User: How does a binder grip a surface where exposed hydrocarbon side chains sit among negatively charged carboxylates? That is the problem posed by a mostly helical site on the acyl carrier protein of a Cloacimonadota bacterium.

The target sequence is: MSVFERVKKIITDVMAVKETEVSAETSLANDLGADSLDYIALLQELEAEFNIQIPDADAQKLKTVEDTVKYIERKVNNKG

The starting nanobody is: EVQLVESGGGLVQPGGSLRLSCAASGGTLSRSLIGWFRQAPGKEREFVAAINTTIGLTAYADSVKGRFTISADNSKNTAYLQMNSLKPEDTAVYYCAKYRRGSNWDWGQGTLVTVSS

Predicted complex (target, then binder):
Amino acid sequence: MSVFERVKKIITDVMAVKETEVSAETSLANDLGADSLDYIALLQELEAEFNIQIPDADAQKLKTVEDTVKYIERKVNNKG
Amino acid sequence: EVQLVESGGGLVQPGGSLRLSCAASGGTLSRSLIGWFRQAPGKEREFVAAINTTIGLTAYADSVKGRFTISADNSKNTAYLQMNSLKPEDTAVYYCAKYRRGSNWDWGQGTLVTVSS
């Protein structure tokens, strides 16, 4: 599965939304209504799934699903 | 299997402070998402605070921001909730929890906090 598909699955599980509601441009806060608990849980699952760490400074920049996927792709590729 | 035991609850006057502890055994709190939740009589359990123990990222319910502080000491395998400026509406059973997946948590048994004159 692609990084996008893996991220989408985690979002649907954490936020209890349908996969059809999640696209690259989907805003976590504005479109899906993520609260602070949803957000910190999402970050924890992403860290565990991809075996990465997402520092707070980086996490604050991840507004859309696409932002998140591109970030993860860079982190996974840089791990070599 | 991780087991979580909360302590530090009790009776306190409004404006007072308490520090809750959550000791883990049979597993680790390091590299984890740890949360505190509370349930007042007749109400649903609600989120209070969470901490990612790897990077220190925290989240708080709006009702406790500025008054409560979550922390963790990985060397003691223990998480804490410092509660300041307590109000009667903070009266509840407080639960420590360790996040699993898909918004599921492993729960402790709870510790009662009563804020009353």

Expert: It has to bury the nonpolar patches while leaving the charges with water or polar partners. All structures and binding changes here are computed by a model, not measured. Numbering runs sequentially along each chain, and each mutant is compared with the template, the best design so far.

User: The binder's Ile55, in CDR2, rests against the target's Pro55. Does threonine in place of Ile55 leave binding intact?

Expert: Yes, and it is predicted to improve it, so this mutant becomes the template. Threonine only grazes the target's Glu47. A smaller, polar side chain may sit more comfortably near that carboxylate.

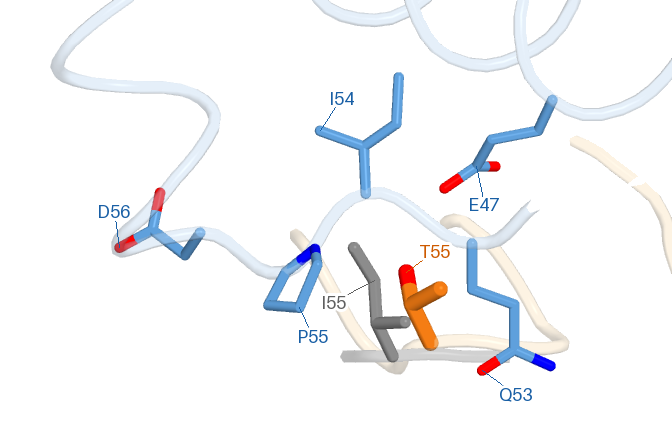
Threonine (orange) in place of Ile55 (gray), with the target's Glu47, Gln53 and Pro55 in blue. The close-ups each come from a single predicted structure, whose polar contacts are dashed; the description keeps to bonds found in a majority of the models.

User: Tyr99, in the binder's CDR3, lies against the target's Ala41 and Glu45 and hydrogen-bonds to the latter. Does glutamine in place of Tyr99 gain or lose affinity?

Expert: It loses a great deal of predicted affinity. Glutamine merely brushes the target's Ala41, Gln44 and Glu45, and the binder's Ser103 loses its hydrogen bond to the backbone of target Val14. The ring probably supplies both packing and reach.

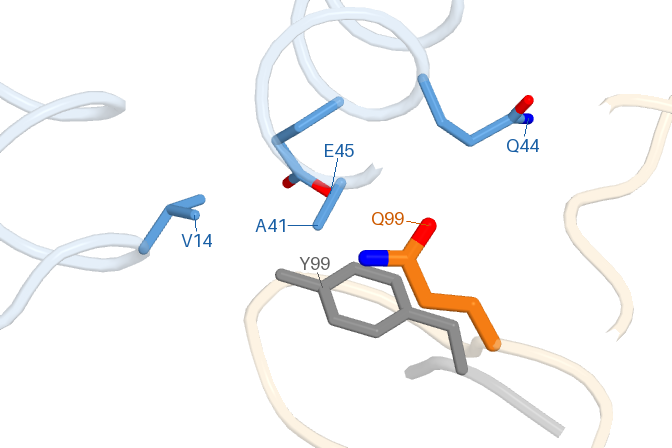
Glutamine in place of Tyr99, with the target's Val14, Ala41, Gln44 and Glu45.

User: What is the expected outcome of isoleucine in place of that same Tyr99?

Expert: Probably diminished binding. Isoleucine meets the target's Gln44, and the binder's Arg101 gains contacts, including a salt bridge to target Glu49. But the hydrogen bonds from binder residues 99, 102 and 103 all go, suggesting that hydrophobicity alone cannot replace tyrosine.

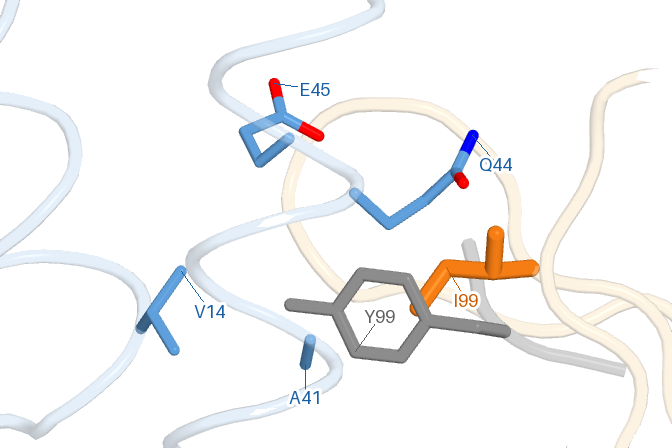
Isoleucine in place of Tyr99, with the target's Val14, Ala41, Gln44 and Glu45.

User: Ser32, in the binder's CDR1, just grazes the target's Gln44. What would you expect from asparagine in place of Ser32?

Expert: Expect roughly unchanged binding, so the template stays. Asparagine makes the same glancing contact, apparently adding nothing useful.

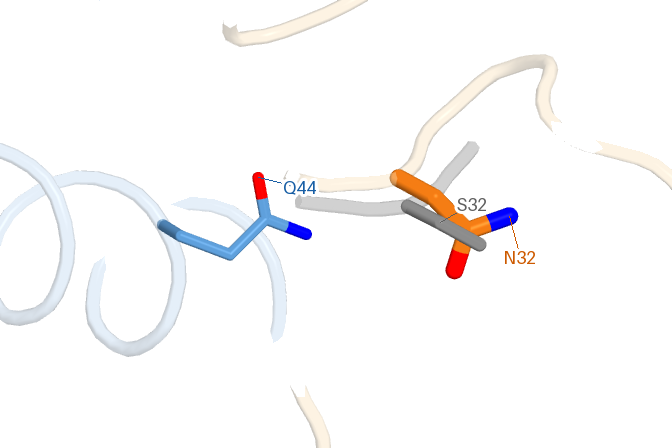
Asparagine in place of Ser32, beside the target's Gln44.

User: The binder's Ser103 hydrogen-bonds to the backbone of target Val14. Is isoleucine in place of Ser103 an improvement?

Expert: No, it is a predicted step backward. Isoleucine finds no lasting contact, although the binder's Arg101 settles against target Glu45. Losing serine's hydroxyl, and with it the hydrogen bond, is the likely cost.

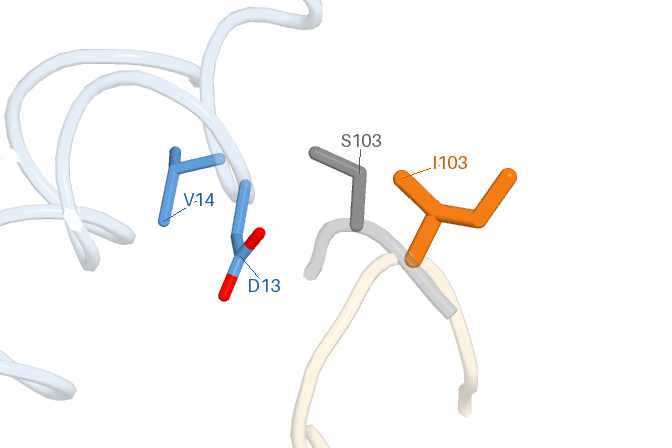
Isoleucine in place of Ser103, with the target's Asp13 and Val14.

User: Thr54, in the binder's CDR2, leans on the target's Gln53. Does isoleucine in place of Thr54 leave binding intact?

Expert: No, it impairs modelled binding. Isoleucine still touches Gln53, so the contacts do not explain the loss. This polar edge may simply prefer a hydroxyl.

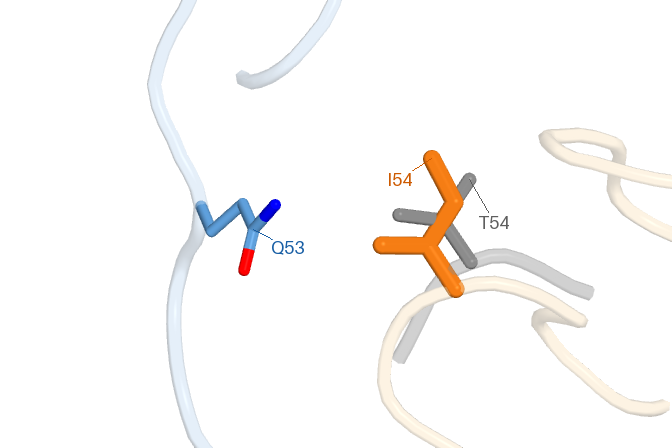
Isoleucine in place of Thr54, beside the target's Gln53.

User: Back at the binder's Ser32, which skims target Gln44, does proline in its place gain or lose affinity?

Expert: It loses predicted affinity. Proline also skims Gln44, and the binder's Arg31 gains contacts, including a salt bridge to target Glu45. However, the binder's Leu33 leaves target Ala41, and Ser103 loses its hydrogen bond. Proline's constrained backbone may shift the loop unfavorably.

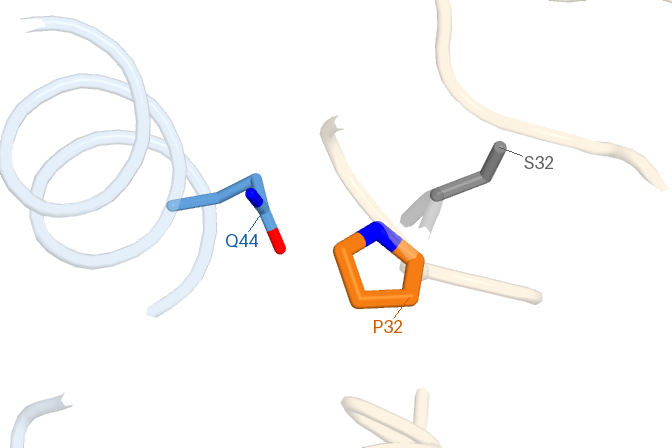
Proline in place of Ser32, beside the target's Gln44.

User: Leu57, in the binder's CDR2, sits against the target's Ile40 and Asp56. What is the expected outcome of isoleucine in place of Leu57?

Expert: Probably improved binding, and this mutant becomes the template, keeping Thr55. Isoleucine touches the same residues, so the contacts leave the gain unexplained. Branching nearer the backbone might give a better fit.

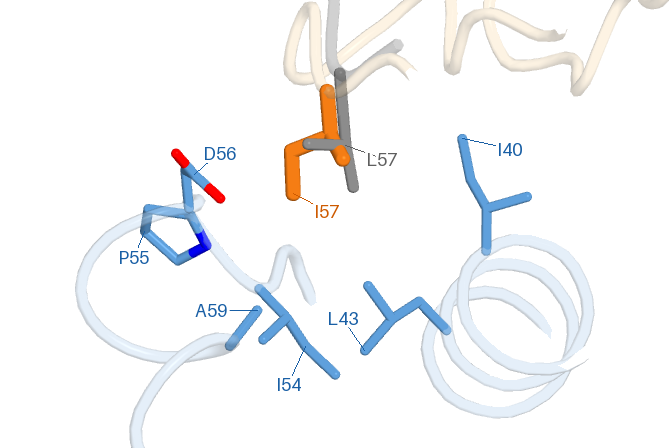
Isoleucine in place of Leu57, with the target's Ile40, Leu43 and Asp56.

User: Ala50, also in the binder's CDR2, touches the target's Ile40. What would you expect from tyrosine in place of Ala50?

Expert: Expect much weaker binding. The model cannot place this mutant on the target with any confidence, so its contacts are unknown. A space that suits a methyl group probably cannot hold an aromatic ring.

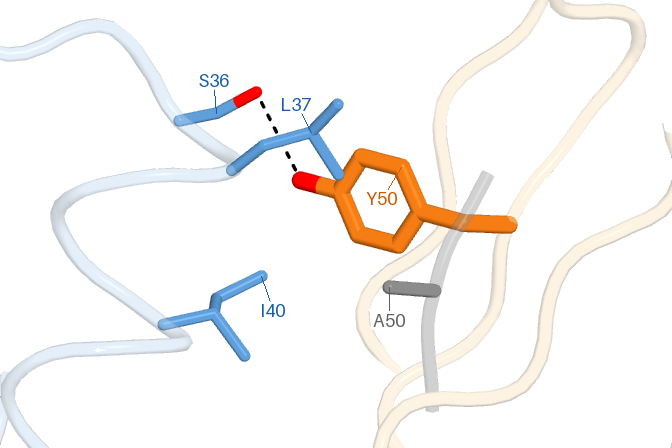
Tyrosine in place of Ala50, with the target's Ser36, Leu37 and Ile40.

User: Gly102, in the binder's CDR3, hydrogen-bonds through its backbone to target Glu45. Is tyrosine in place of Gly102 an improvement?

Expert: No, the prediction is a step backward. The backbone bond survives, the ring reaches target Asp13, and the binder's Ile57, Tyr99 and Arg101 add packing. Yet Ser103 loses its bond to target Val14, perhaps because the ring displaces the loop.

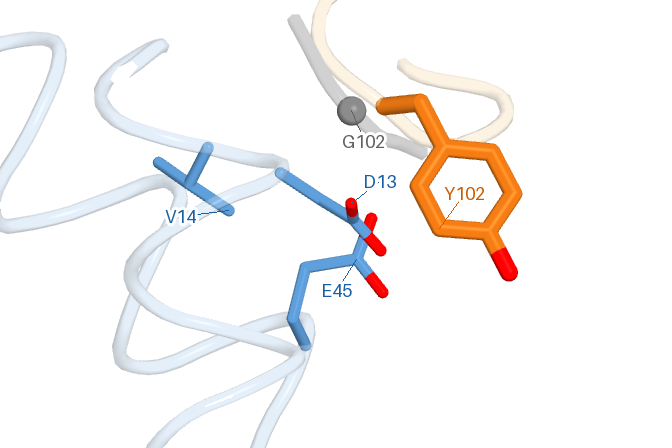
Tyrosine in place of Gly102, with the target's Asp13, Val14 and Glu45.

User: Does tryptophan in place of that same Gly102 leave binding intact?

Expert: No, it is predicted to impair it. Tryptophan keeps the backbone bond and lies against the target's Ile10, Asp13 and Glu45, while the binder's Arg101 gains a salt bridge to Glu45. But Ser103's bond goes again, and the binder's Leu33 leaves target Ala41. Both rings seem to disturb more than their added contacts repay.

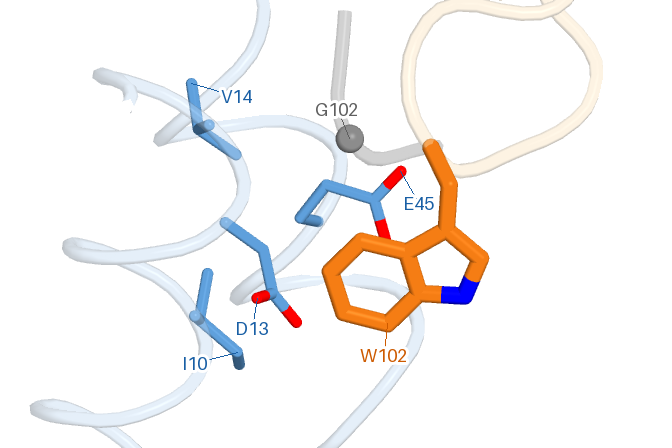
Tryptophan in place of Gly102, with the target's Ile10, Asp13, Val14 and Glu45.

User: Asn52, in the binder's CDR2, hydrogen-bonds to the target's Gln44 and Glu47. Does leucine in place of Asn52 gain or lose affinity?

Expert: It gains predicted affinity and becomes the template, keeping Thr55 and Ile57. Leucine nestles against the target's Ile40 and Gln44. The binder's Thr54 now hydrogen-bonds to Glu47, and Ile57 reaches target Leu43. The benefit likely comes from burying more nonpolar surface while the carboxylate still has a partner.

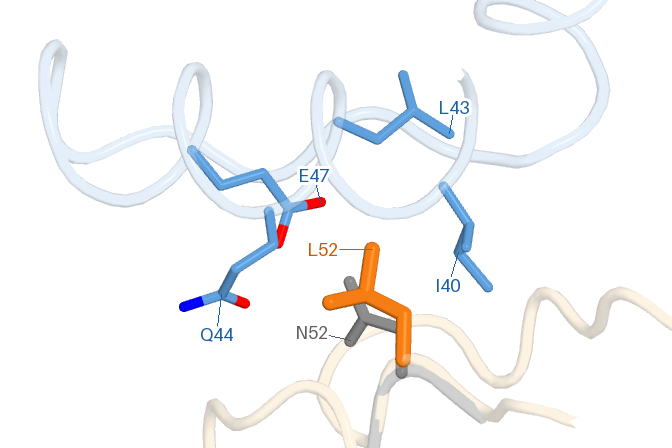
Leucine in place of Asn52, with the target's Ile40, Leu43, Gln44 and Glu47.

User: With the binder's Leu52 now against target Ile40 and Gln44, what is the expected outcome of glycine in its place?

Expert: Probably diminished binding. Glycine scarcely reaches Ile40, and both the Thr54 hydrogen bond and Ile57's contact with target Leu43 disappear. The binder's Arg31 gains a backbone hydrogen bond to Gln44, apparently too little to offset the missing side chain.

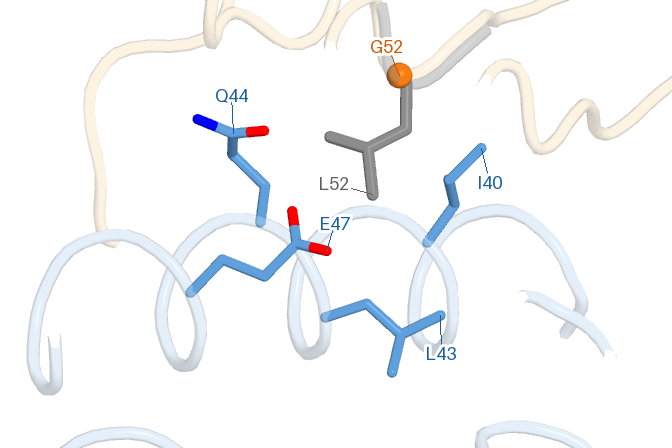
Glycine in place of Leu52, with the target's Ile40, Leu43, Gln44 and Glu47.

User: What would you expect from glutamate in place of that same Leu52?

Expert: Expect far weaker binding. Glutamate still touches the target's Ile40 but brings its negative charge close to target Glu47. The same Thr54 and Ile57 contacts vanish as with glycine, so repulsion plausibly explains the larger loss.

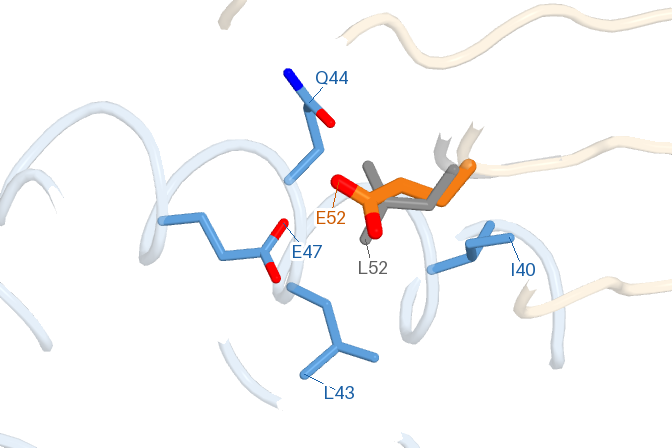
Glutamate in place of Leu52, with the target's Ile40, Leu43, Gln44 and Glu47.

User: Arg31, in the binder's CDR1, makes only slight contact with target Gln44. Is asparagine in place of Arg31 an improvement?

Expert: No, it is predicted to be on par, and the template stays. Asparagine is just as loosely engaged with Gln44. Even on this acidic target, a positive charge without a close partner seems dispensable.

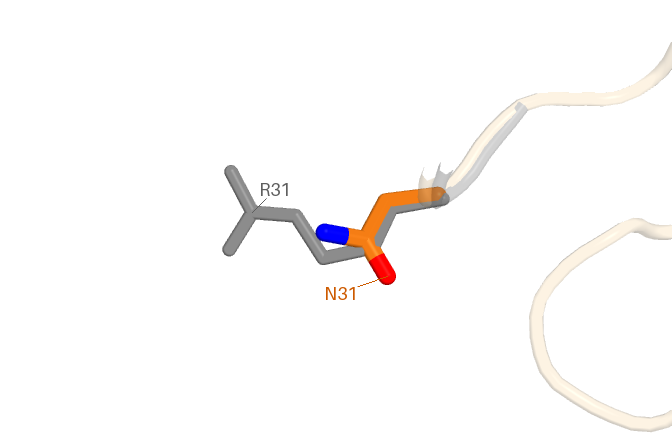
Asparagine in place of Arg31, with no target residue near enough to be drawn.

User: The binder's Thr55 now brushes the target's Glu47, Gln53, Ile54 and Pro55. Does restoring isoleucine in place of Thr55 leave binding intact?

Expert: No, it severely impairs modelled binding. Isoleucine presses on target Ile54, and the binder's Leu52 reaches Leu43, but the binder's Ala50, Thr54 and Ile57 lose their packing against Ile40, Gln53 and Leu43, respectively. The bulkier residue may unseat CDR2, an effect that seems larger in this template than at the start.

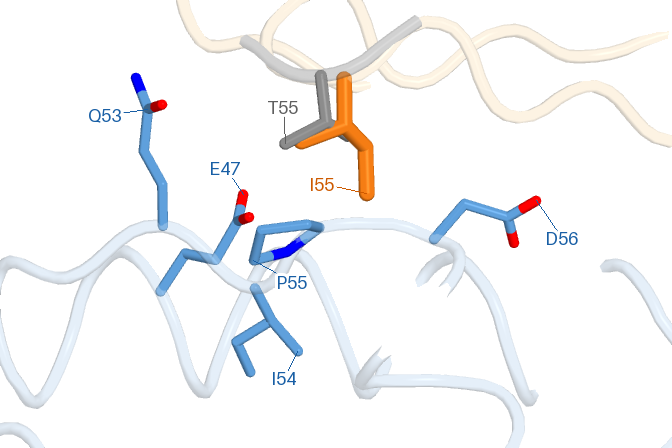
Isoleucine in place of Thr55, with the target's Glu47, Gln53, Ile54 and Pro55.

User: Leu33, in the binder's CDR1, covers the target's Ile40, Ala41 and Gln44. Does proline in place of Leu33 gain or lose affinity?

Expert: It loses much predicted affinity. Proline keeps Ile40 and Gln44 but misses Ala41, and the binder's Thr54 leaves target Gln53. The binder's Arg31 gains a backbone bond to Gln44 and Leu52 reaches Leu43, without making up the difference. Shorter reach and a constrained backbone may both contribute.

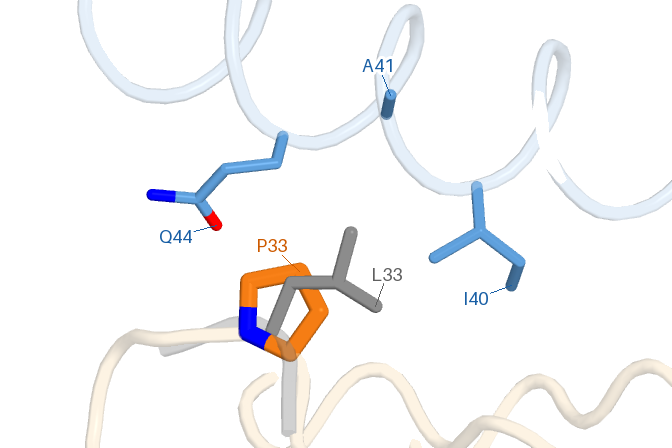
Proline in place of Leu33, with the target's Ile40, Ala41 and Gln44.

User: Which design comes out best overall?

Expert: The one with leucine in place of Asn52, threonine in place of Ile55 and isoleucine in place of Leu57, all in CDR2. It is predicted to bind far better than the starting nanobody, with a confidently modelled interface.

Its sequence is: EVQLVESGGGLVQPGGSLRLSCAASGGTLSRSLIGWFRQAPGKEREFVAAILTTTGITAYADSVKGRFTISADNSKNTAYLQMNSLKPEDTAVYYCAKYRRGSNWDWGQGTLVTVSS

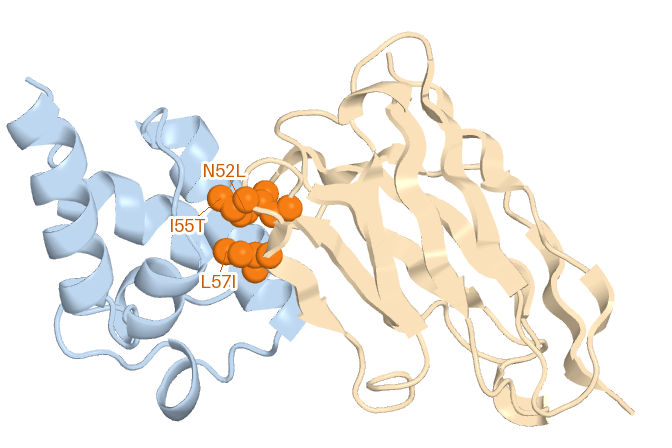
The final complex, with the target pale blue, the binder pale orange and the changed side chains as orange spheres.

User: What does this target want from a binder?

Expert: The predictions favor a snug nonpolar center with polar edges. Around the target's Ile40, they favor leucine at binder positions 33 and 52, isoleucine at 57 and a small alanine at 50. The binder's Phe37, Phe47 and Trp105 cover target Leu37, and its Ala59 meets Ser36 and Ile40, though none of these is varied here.

At the edges, they favor threonine at binder positions 54 and 55, near target Glu47 and Gln53. In CDR3, they favor Tyr99 and the backbone of Gly102 bonding to target Glu45, with Ser103 bonding to the backbone of target Val14. Binder positions 31 and 32 tolerate asparagine.

They disfavor aromatic rings at binder positions 50 and 102, proline at 32 and 33, glycine or a negative charge at 52, and isoleucine at 54, 55, 99 or 103. Extra contacts, even salt bridges, are no assurance of better predicted binding when existing ones are lost.